# Side-chain changes in an antibody Fv against a VRR-NUC domain-containing protein

The target was a VRR-NUC domain-containing protein from Candidatus Fonsibacter lacus.

Target sequence: MRYAKRRDNNHAEIVAALRKTGFEVIDFASAGHDIPDLLAIKPLRDGVAWAVWVEVKAKGGRLSDGQKRFQAIFQPRGEWYEARDAEEAVATLQAMYLKALHTEECV

Starting Fv, with VH and VL each numbered sequentially: VH: QVQLVQSGAEVAKPGTSVKLSCKASGYTFTDYLMQWVKQRPGQGLEWIGTILPDEGLAGYAQKFQGKATLTADKSSKTVYMHLSSLASEDSAVYYCARRRIRGPDKRSYWGQGTSVTVSS VL: DIVMTQSHLSMSTSLGDPVSITCKASQDIVNLLAWYQQKPGQSPRRLIYSASNRDIGVPDRFTGSGAGTDFTFTISSVQAEDLAVYYCQQDLDLPLTFGGGTKLEIK

All structures and binding outcomes described here were computed, not measured.

## 1. VL D93→S

In the starting design, VL D93 of CDR-L3 only grazed target Q94. With VL D93→S, the Fv was predicted to bind more weakly, and the change was discarded. The variant could not be placed reliably on the target, and so faint an original contact did not explain the loss.

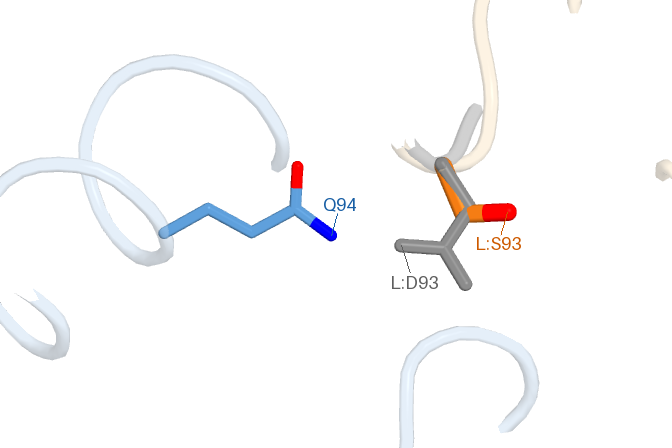
VL D93→S beside target Q94, with the old side chain gray, the new one orange and the target's residues blue, as in all close-ups. Throughout, dashed lines are the polar contacts of just the one model drawn; the description keeps to bonds found in a majority of the models.

## 2. VL D28→R

VL D28→R reversed the charge of a CDR-L1 residue that lay against target K20 and formed a salt bridge with it. Predicted binding weakened, so the starting sequence remained the working design. No dependable pose emerged, but arginine probably replaced attraction to the lysine with repulsion.

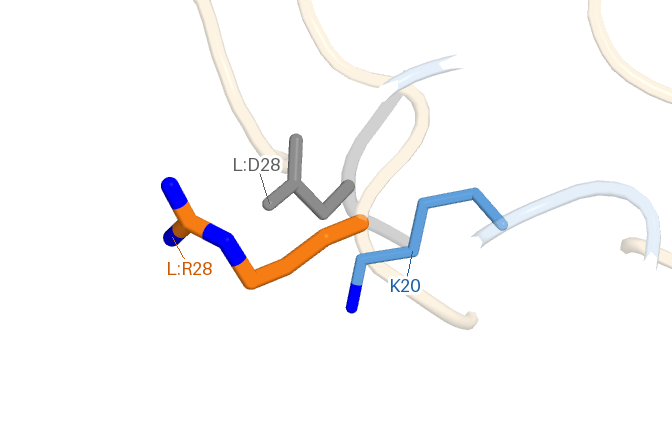
VL D28→R beside target K20.

## 3. VL N31→D

VL N31, also in CDR-L1, formed a hydrogen bond with target E13. The VL N31→D variant was predicted to bind more weakly and was set aside. Its placement was uncertain. Aspartate has asparagine's shape but cannot donate the same hydrogen bond, and its negative charge probably repelled the glutamate.

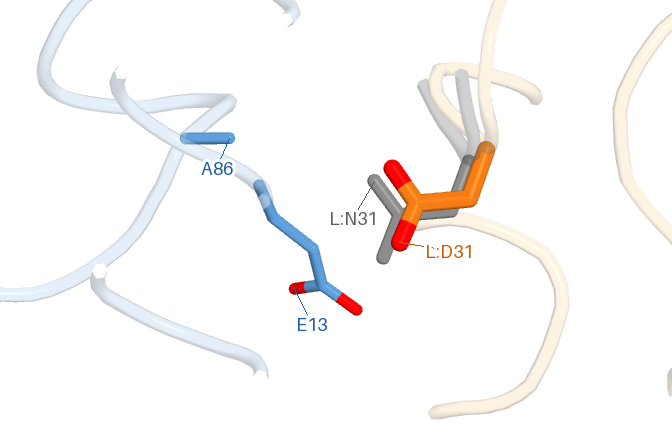
VL N31→D, laid onto the earlier design's pose, near target E13 and A86.

## 4. VH L57→I + VL N31→T

VH L57→I + VL N31→T altered a CDR-H2 leucine resting on target K99 and H102, along with the hydrogen-bond partner of target E13. This variant was predicted to bind more tightly and became the working design.

VH I57 retained the leucine's contacts and also reached target L98, while VL T31 preserved the bond to E13, as a neutral hydroxyl donor can. Both new side chains branch close to the backbone, which may have steadied their contacts, but neither change could be credited alone.

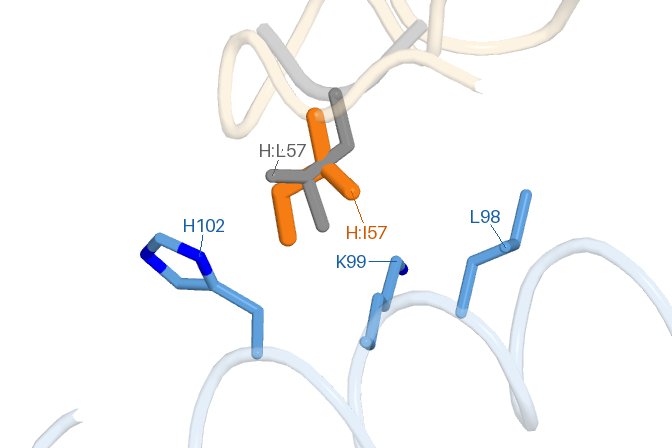
VH L57→I with target L98, K99 and H102.

## 5. VH K106→R + VL L92→M

VH K106 in CDR-H3 formed a salt bridge with target D85, and VL L92 in CDR-L3 nestled against target A17, K20 and T21. VH K106→R + VL L92→M gave weaker predicted binding and was not kept.

The arginine paired with target E87 as well as D85, the methionine preserved the leucine's contacts, and VL L94 reached target L98. These contacts did not account for the result, although ordering a more flexible methionine may have carried a cost.

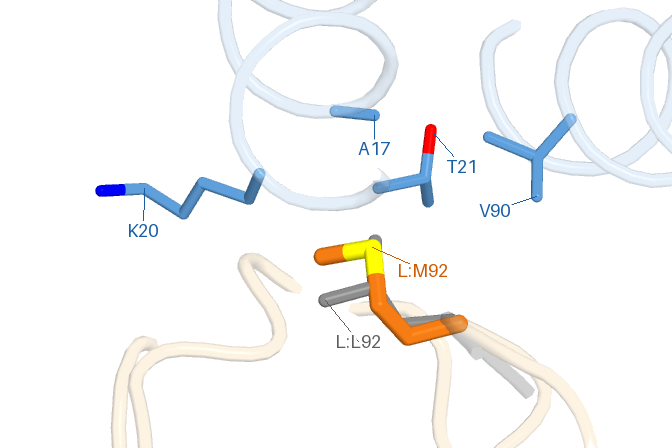
VL L92→M among target A17, K20, T21 and V90.

## 6. VH G59→S

VH G59→S added a small side chain at a CDR-H2 position with no lasting target contact. The resulting Fv was predicted to bind more tightly, and the serine joined the working design. It lay against target L98, suggesting that it filled a small gap. Replacing glycine may also have restrained the backbone.

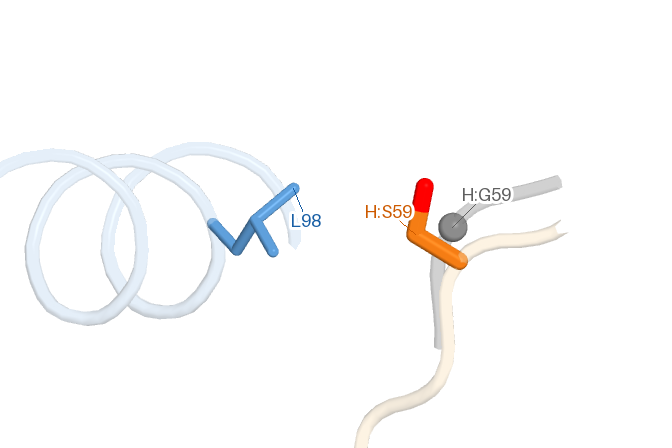
VH G59→S beside target L98.

## 7. VH I57→L + VH A58→P + VH S59→G

VH I57→L + VH A58→P + VH S59→G restored two starting residues and put proline between them. VH I57 had touched target L98, K99 and H102, VH S59 had touched L98, and VH A58 had no regular partner. Binding was predicted to be weaker, and the working design stood.

Leucine made the same contacts as isoleucine, proline made none, and glycine gave up target L98. That loss agreed with the earlier benefit of serine, though proline could also have strained the backbone.

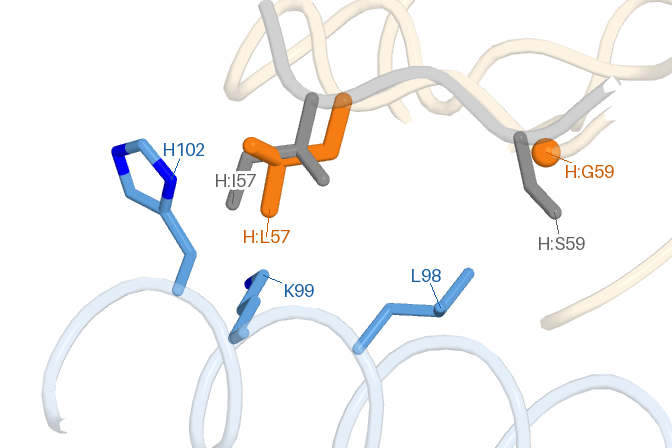
VH I57→L + VH S59→G with target L98, K99 and H102.

## 8. VH R102→A

VH R102→A shortened a CDR-H3 side chain that merely brushed target E88 and T92. The variant was predicted to bind about as tightly as the working design and was not adopted. VH A102 made a backbone hydrogen bond to target T92 while VH I101 lost its own, and VH R100 gained a salt bridge with target E87. The long side chain at VH 102 thus appeared dispensable.

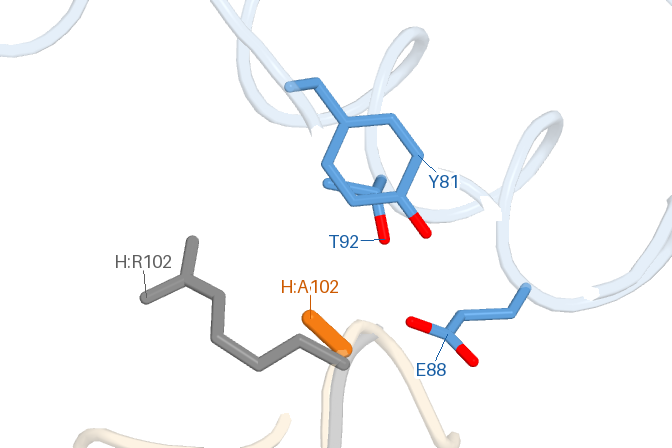
VH R102→A near target Y81, E88 and T92.

## 9. VH I57→Y + VH S59→T + VL L94→R

VH I57→Y + VH S59→T + VL L94→R enlarged the CDR-H2 residues covering target L98, K99 and H102, and put a charge where a CDR-L3 leucine met target Q94. The combination was predicted to bind more weakly and was dropped.

Tyrosine missed target K99, threonine stayed on L98, and arginine only skimmed Q94 and L98. VH R99 also lost its packing against target A91. The added bulk may have disturbed the fit, but no single cause was isolated.

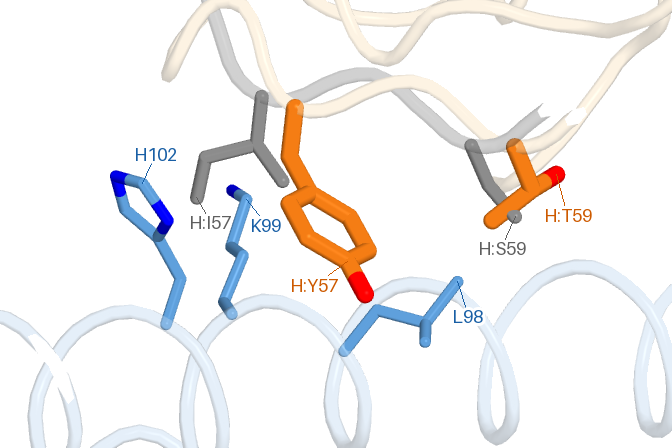
VH I57→Y + VH S59→T with target L98, K99 and H102.

## 10. VL L32→T

VL L32 in CDR-L1 sat among target A17, A86, E87 and V90. After VL L32→T, predicted binding was weaker, so leucine was retained.

Threonine reached only target A86. The hydrogen bond from VL T31 to target E13 and the salt bridge from framework residue VL R46 to target E87 disappeared, although VH R100 picked up E87. Threonine was probably too short and polar to span this largely nonpolar patch between helices.

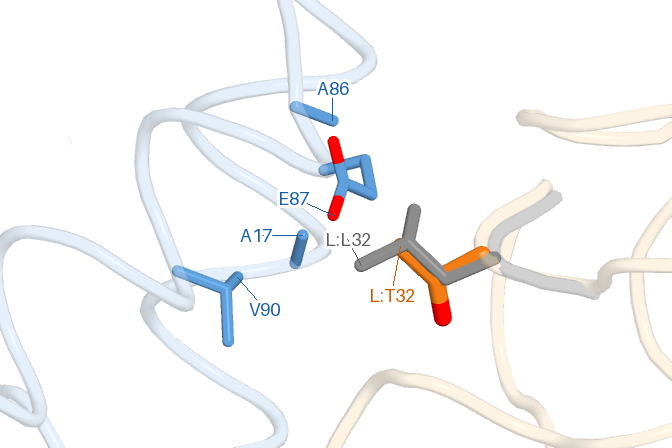
VL L32→T among target A17, A86, E87 and V90.

## 11. VH R100→K + VL L94→N

VH R100 in CDR-H3 formed salt bridges with target D85 and E88, while VL L94 leaned on target Q94. VH R100→K + VL L94→N left predicted binding essentially unchanged and was not carried forward.

Lysine held target E88 but not D85, and asparagine made no persistent contact. Target E87 traded its salt bridge with VL R46 for bridges with VH R99 and VH K106, and came against VL D91. This exchange of charged partners may have offset the losses.

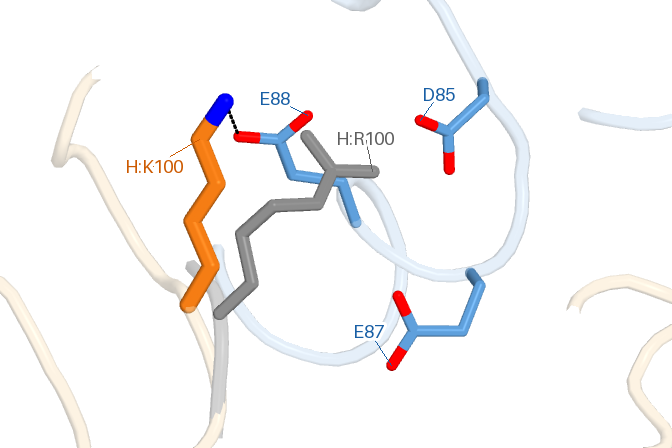
VH R100→K with target D85, E87 and E88.

## 12. VH I101→L + VL L92→S

VH I101 in CDR-H3 covered target A91 and T92, with a backbone hydrogen bond to the latter, and VL L92 covered target A17, K20 and T21. With VH I101→L + VL L92→S, the Fv was predicted to bind far more weakly, and both changes were rejected.

No trustworthy pose was obtained. Serine probably removed much of the nonpolar packing at VL 92, though altered branching at VH 101 could have contributed.

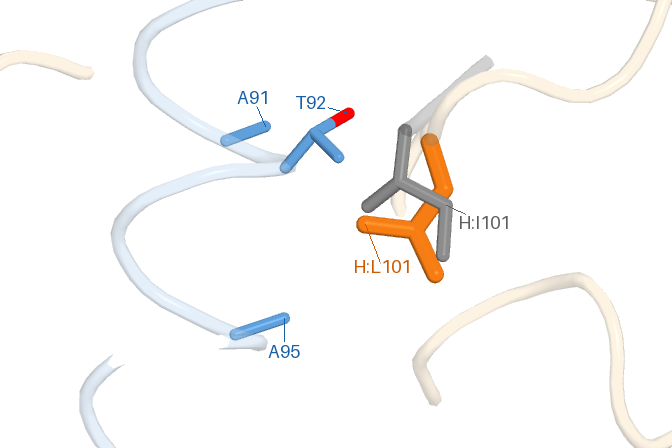
VH I101→L near target A91, T92 and A95.

## 13. VH L33→I + VH R100→S + VL L92→K

VH L33→I + VH R100→S + VL L92→K replaced a CDR-H1 leucine in marginal contact with target A95, the arginine paired with target D85 and E88, and the leucine on target A17, K20 and T21. Much weaker binding was predicted, and the variant was abandoned.

The complex could not be modelled with confidence. Serine cannot form salt bridges, and lysine would have brought positive charge near target K20, so either was a plausible cause.

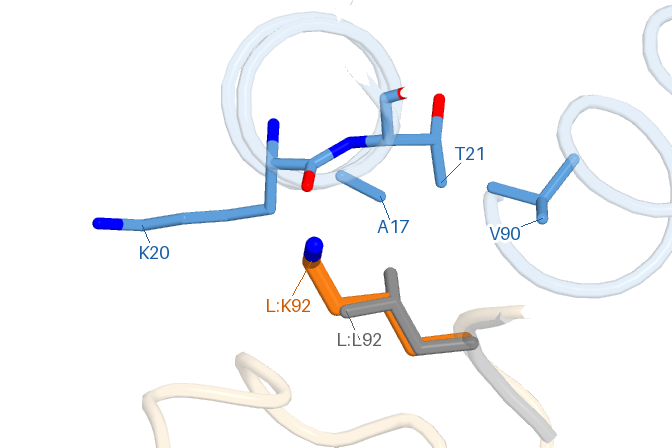
VL L92→K, laid onto the earlier design's pose, with target A17, K20, T21 and V90.

## 14. VH M34→I

VH M34→I changed a CDR-H1 residue that had no sustained contact with the target. Predicted binding was about the same, and methionine stayed. Isoleucine likewise lay outside the interface, which probably explained the tolerance, although VL L32 lost its contact with target A17.

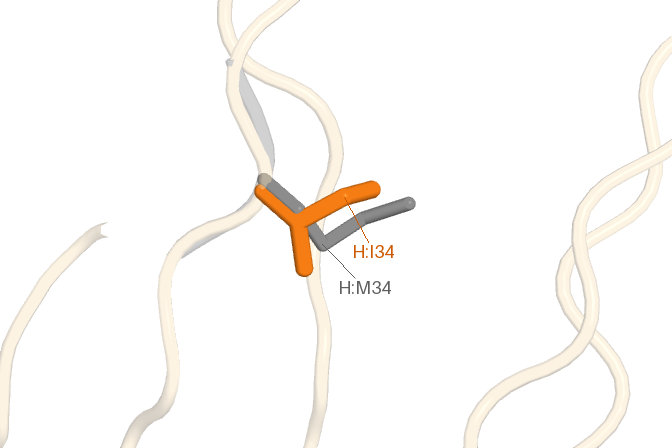
VH M34→I, with no target residue close enough to be drawn.

## 15. VH D54→E + VL T31→N + VL D93→S

In the working design, VH D54 of CDR-H2 had no stable target partner, whereas VL T31 and VL D93 formed hydrogen bonds with target E13 and Q94, respectively. VH D54→E + VL T31→N + VL D93→S was predicted to bind more weakly and was not retained.

The longer VH E54 still found no partner, and both VL hydrogen bonds gave way to glancing contacts. Their loss was the likely cause, consistent with the earlier result for VL D93→S alone.

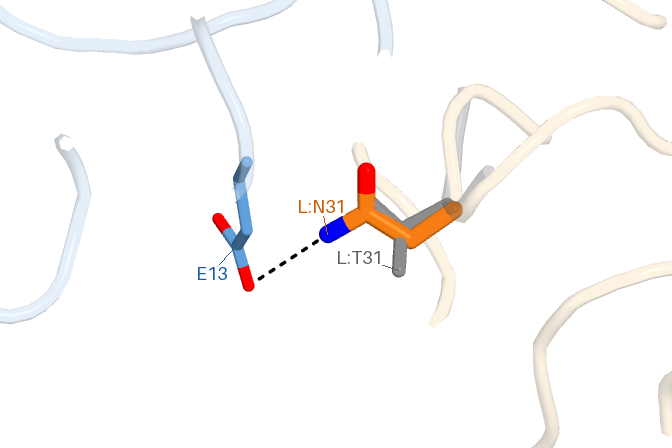
VL T31→N beside target E13.

## 16. VH I57→L + VH R102→G + VL L92→N

VH I57→L + VH R102→G + VL L92→N affected the isoleucine on target L98, K99 and H102, the arginine skirting target E88 and T92, and the leucine on target A17, K20 and T21. The variant was predicted to bind far more weakly, leaving the working design in place.

Its pose was unresolved. Glycine may have loosened CDR-H3, but a polar residue at VL 92 had again accompanied a large loss, which implicated that position without isolating it.

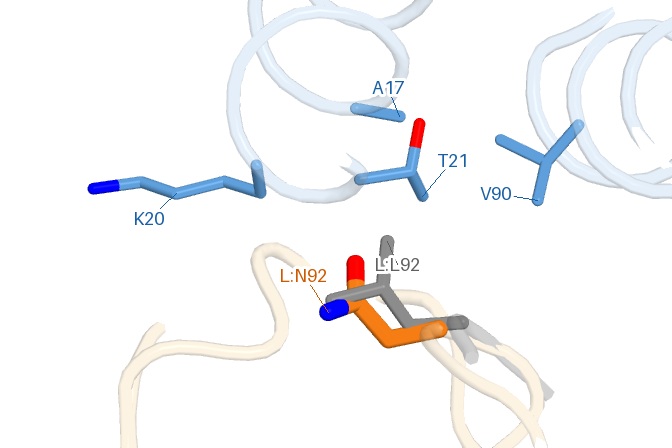
VL L92→N, laid onto the earlier design's pose, with target A17, K20, T21 and V90.

## 17. VH R102→A + VH P104→S + VL D91→V

In CDR-H3, VH R102 lightly touched target E88 and T92, and VH P104 had no consistent contact. In CDR-L3, VL D91 held its negative charge close to that of target E87. VH R102→A + VH P104→S + VL D91→V was predicted to bind more tightly and became the working design.

Alanine settled against target E88 and T92 with a backbone hydrogen bond to T92, serine made a backbone hydrogen bond to target R84, and valine rested on target E87. That glutamate exchanged VL R46 for VH R100 as its salt-bridge partner. VH L33 and VL V30 gained packing on target A95 and E13, respectively, while VH L52 and VH R100 lost theirs on target K99 and E88.

Because VH R102→A alone had been neutral, the gain probably involved relief of charge repulsion, the new bond to target R84, or the changes acting together.

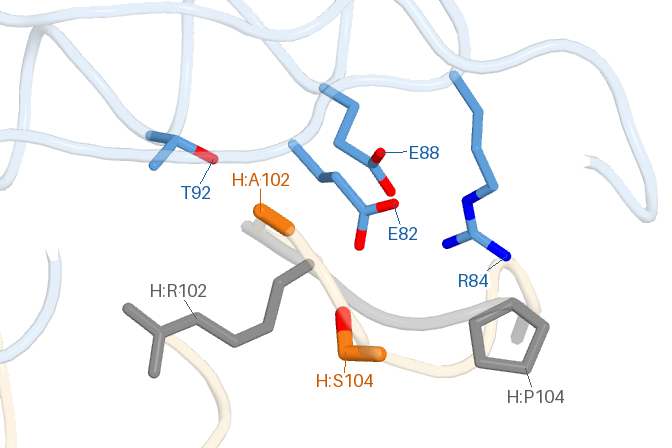
VH R102→A + VH P104→S with target E82, R84, E88 and T92.

## The final design and the target's preferences

Variant 17 was the best design overall, predicted to bind far more tightly than the start, with a confidently modelled interface. It carried VH L57→I + VH G59→S + VH R102→A + VH P104→S + VL N31→T + VL D91→V.

Final sequence: VH: QVQLVQSGAEVAKPGTSVKLSCKASGYTFTDYLMQWVKQRPGQGLEWIGTILPDEGIASYAQKFQGKATLTADKSSKTVYMHLSSLASEDSAVYYCARRRIAGSDKRSYWGQGTSVTVSS VL: DIVMTQSHLSMSTSLGDPVSITCKASQDIVTLLAWYQQKPGQSPRRLIYSASNRDIGVPDRFTGSGAGTDFTFTISSVQAEDLAVYYCQQVLDLPLTFGGGTKLEIK

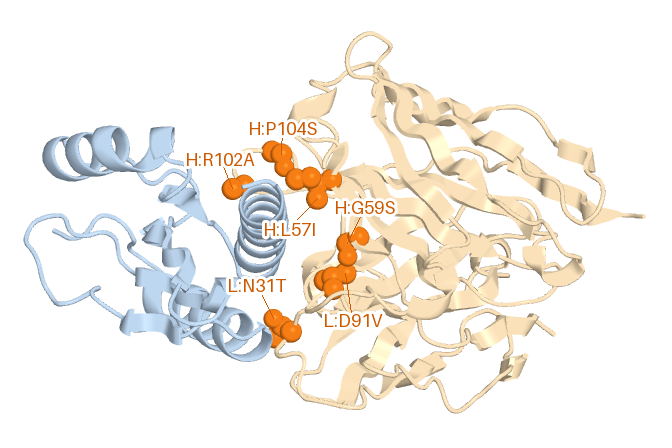
The whole final complex, with the target pale blue, the binder pale orange and side chains that differ from the start as orange spheres.

The predictions favored nonpolar packing on the target's helices, with leucines at VL 32 and VL 92 covering the surface around target A17, T21 and V90, and VH I101 lying on target A91 and T92. Around these, they favored aspartate at VL 28 for target K20, a neutral hydrogen-bond donor such as threonine at VL 31 for target E13, and aspartate at VL 93 for target Q94.

The target's acidic D85, E87 and E88 were best met in the models by positive side chains at VH 100 and VH 106, with an uncharged VL 91 and small residues at VH 102 and VH 104, the last three supported only as a set. Near target L98, K99 and H102, isoleucine at VH 57 and serine at VH 59 were favored, although neither kept a clear contact with L98 in the final model. VH E55 paired with target K99 and VH R99 engaged target A91 and Q94, but these positions were never varied.

The predictions disfavored like charges facing target K20 or E13, and a short polar residue at VL 32 or VL 93. On the evidence of combined changes, they also argued against extra bulk or proline at VH 57 to 59 and, most strongly, against a polar or charged replacement for VL L92.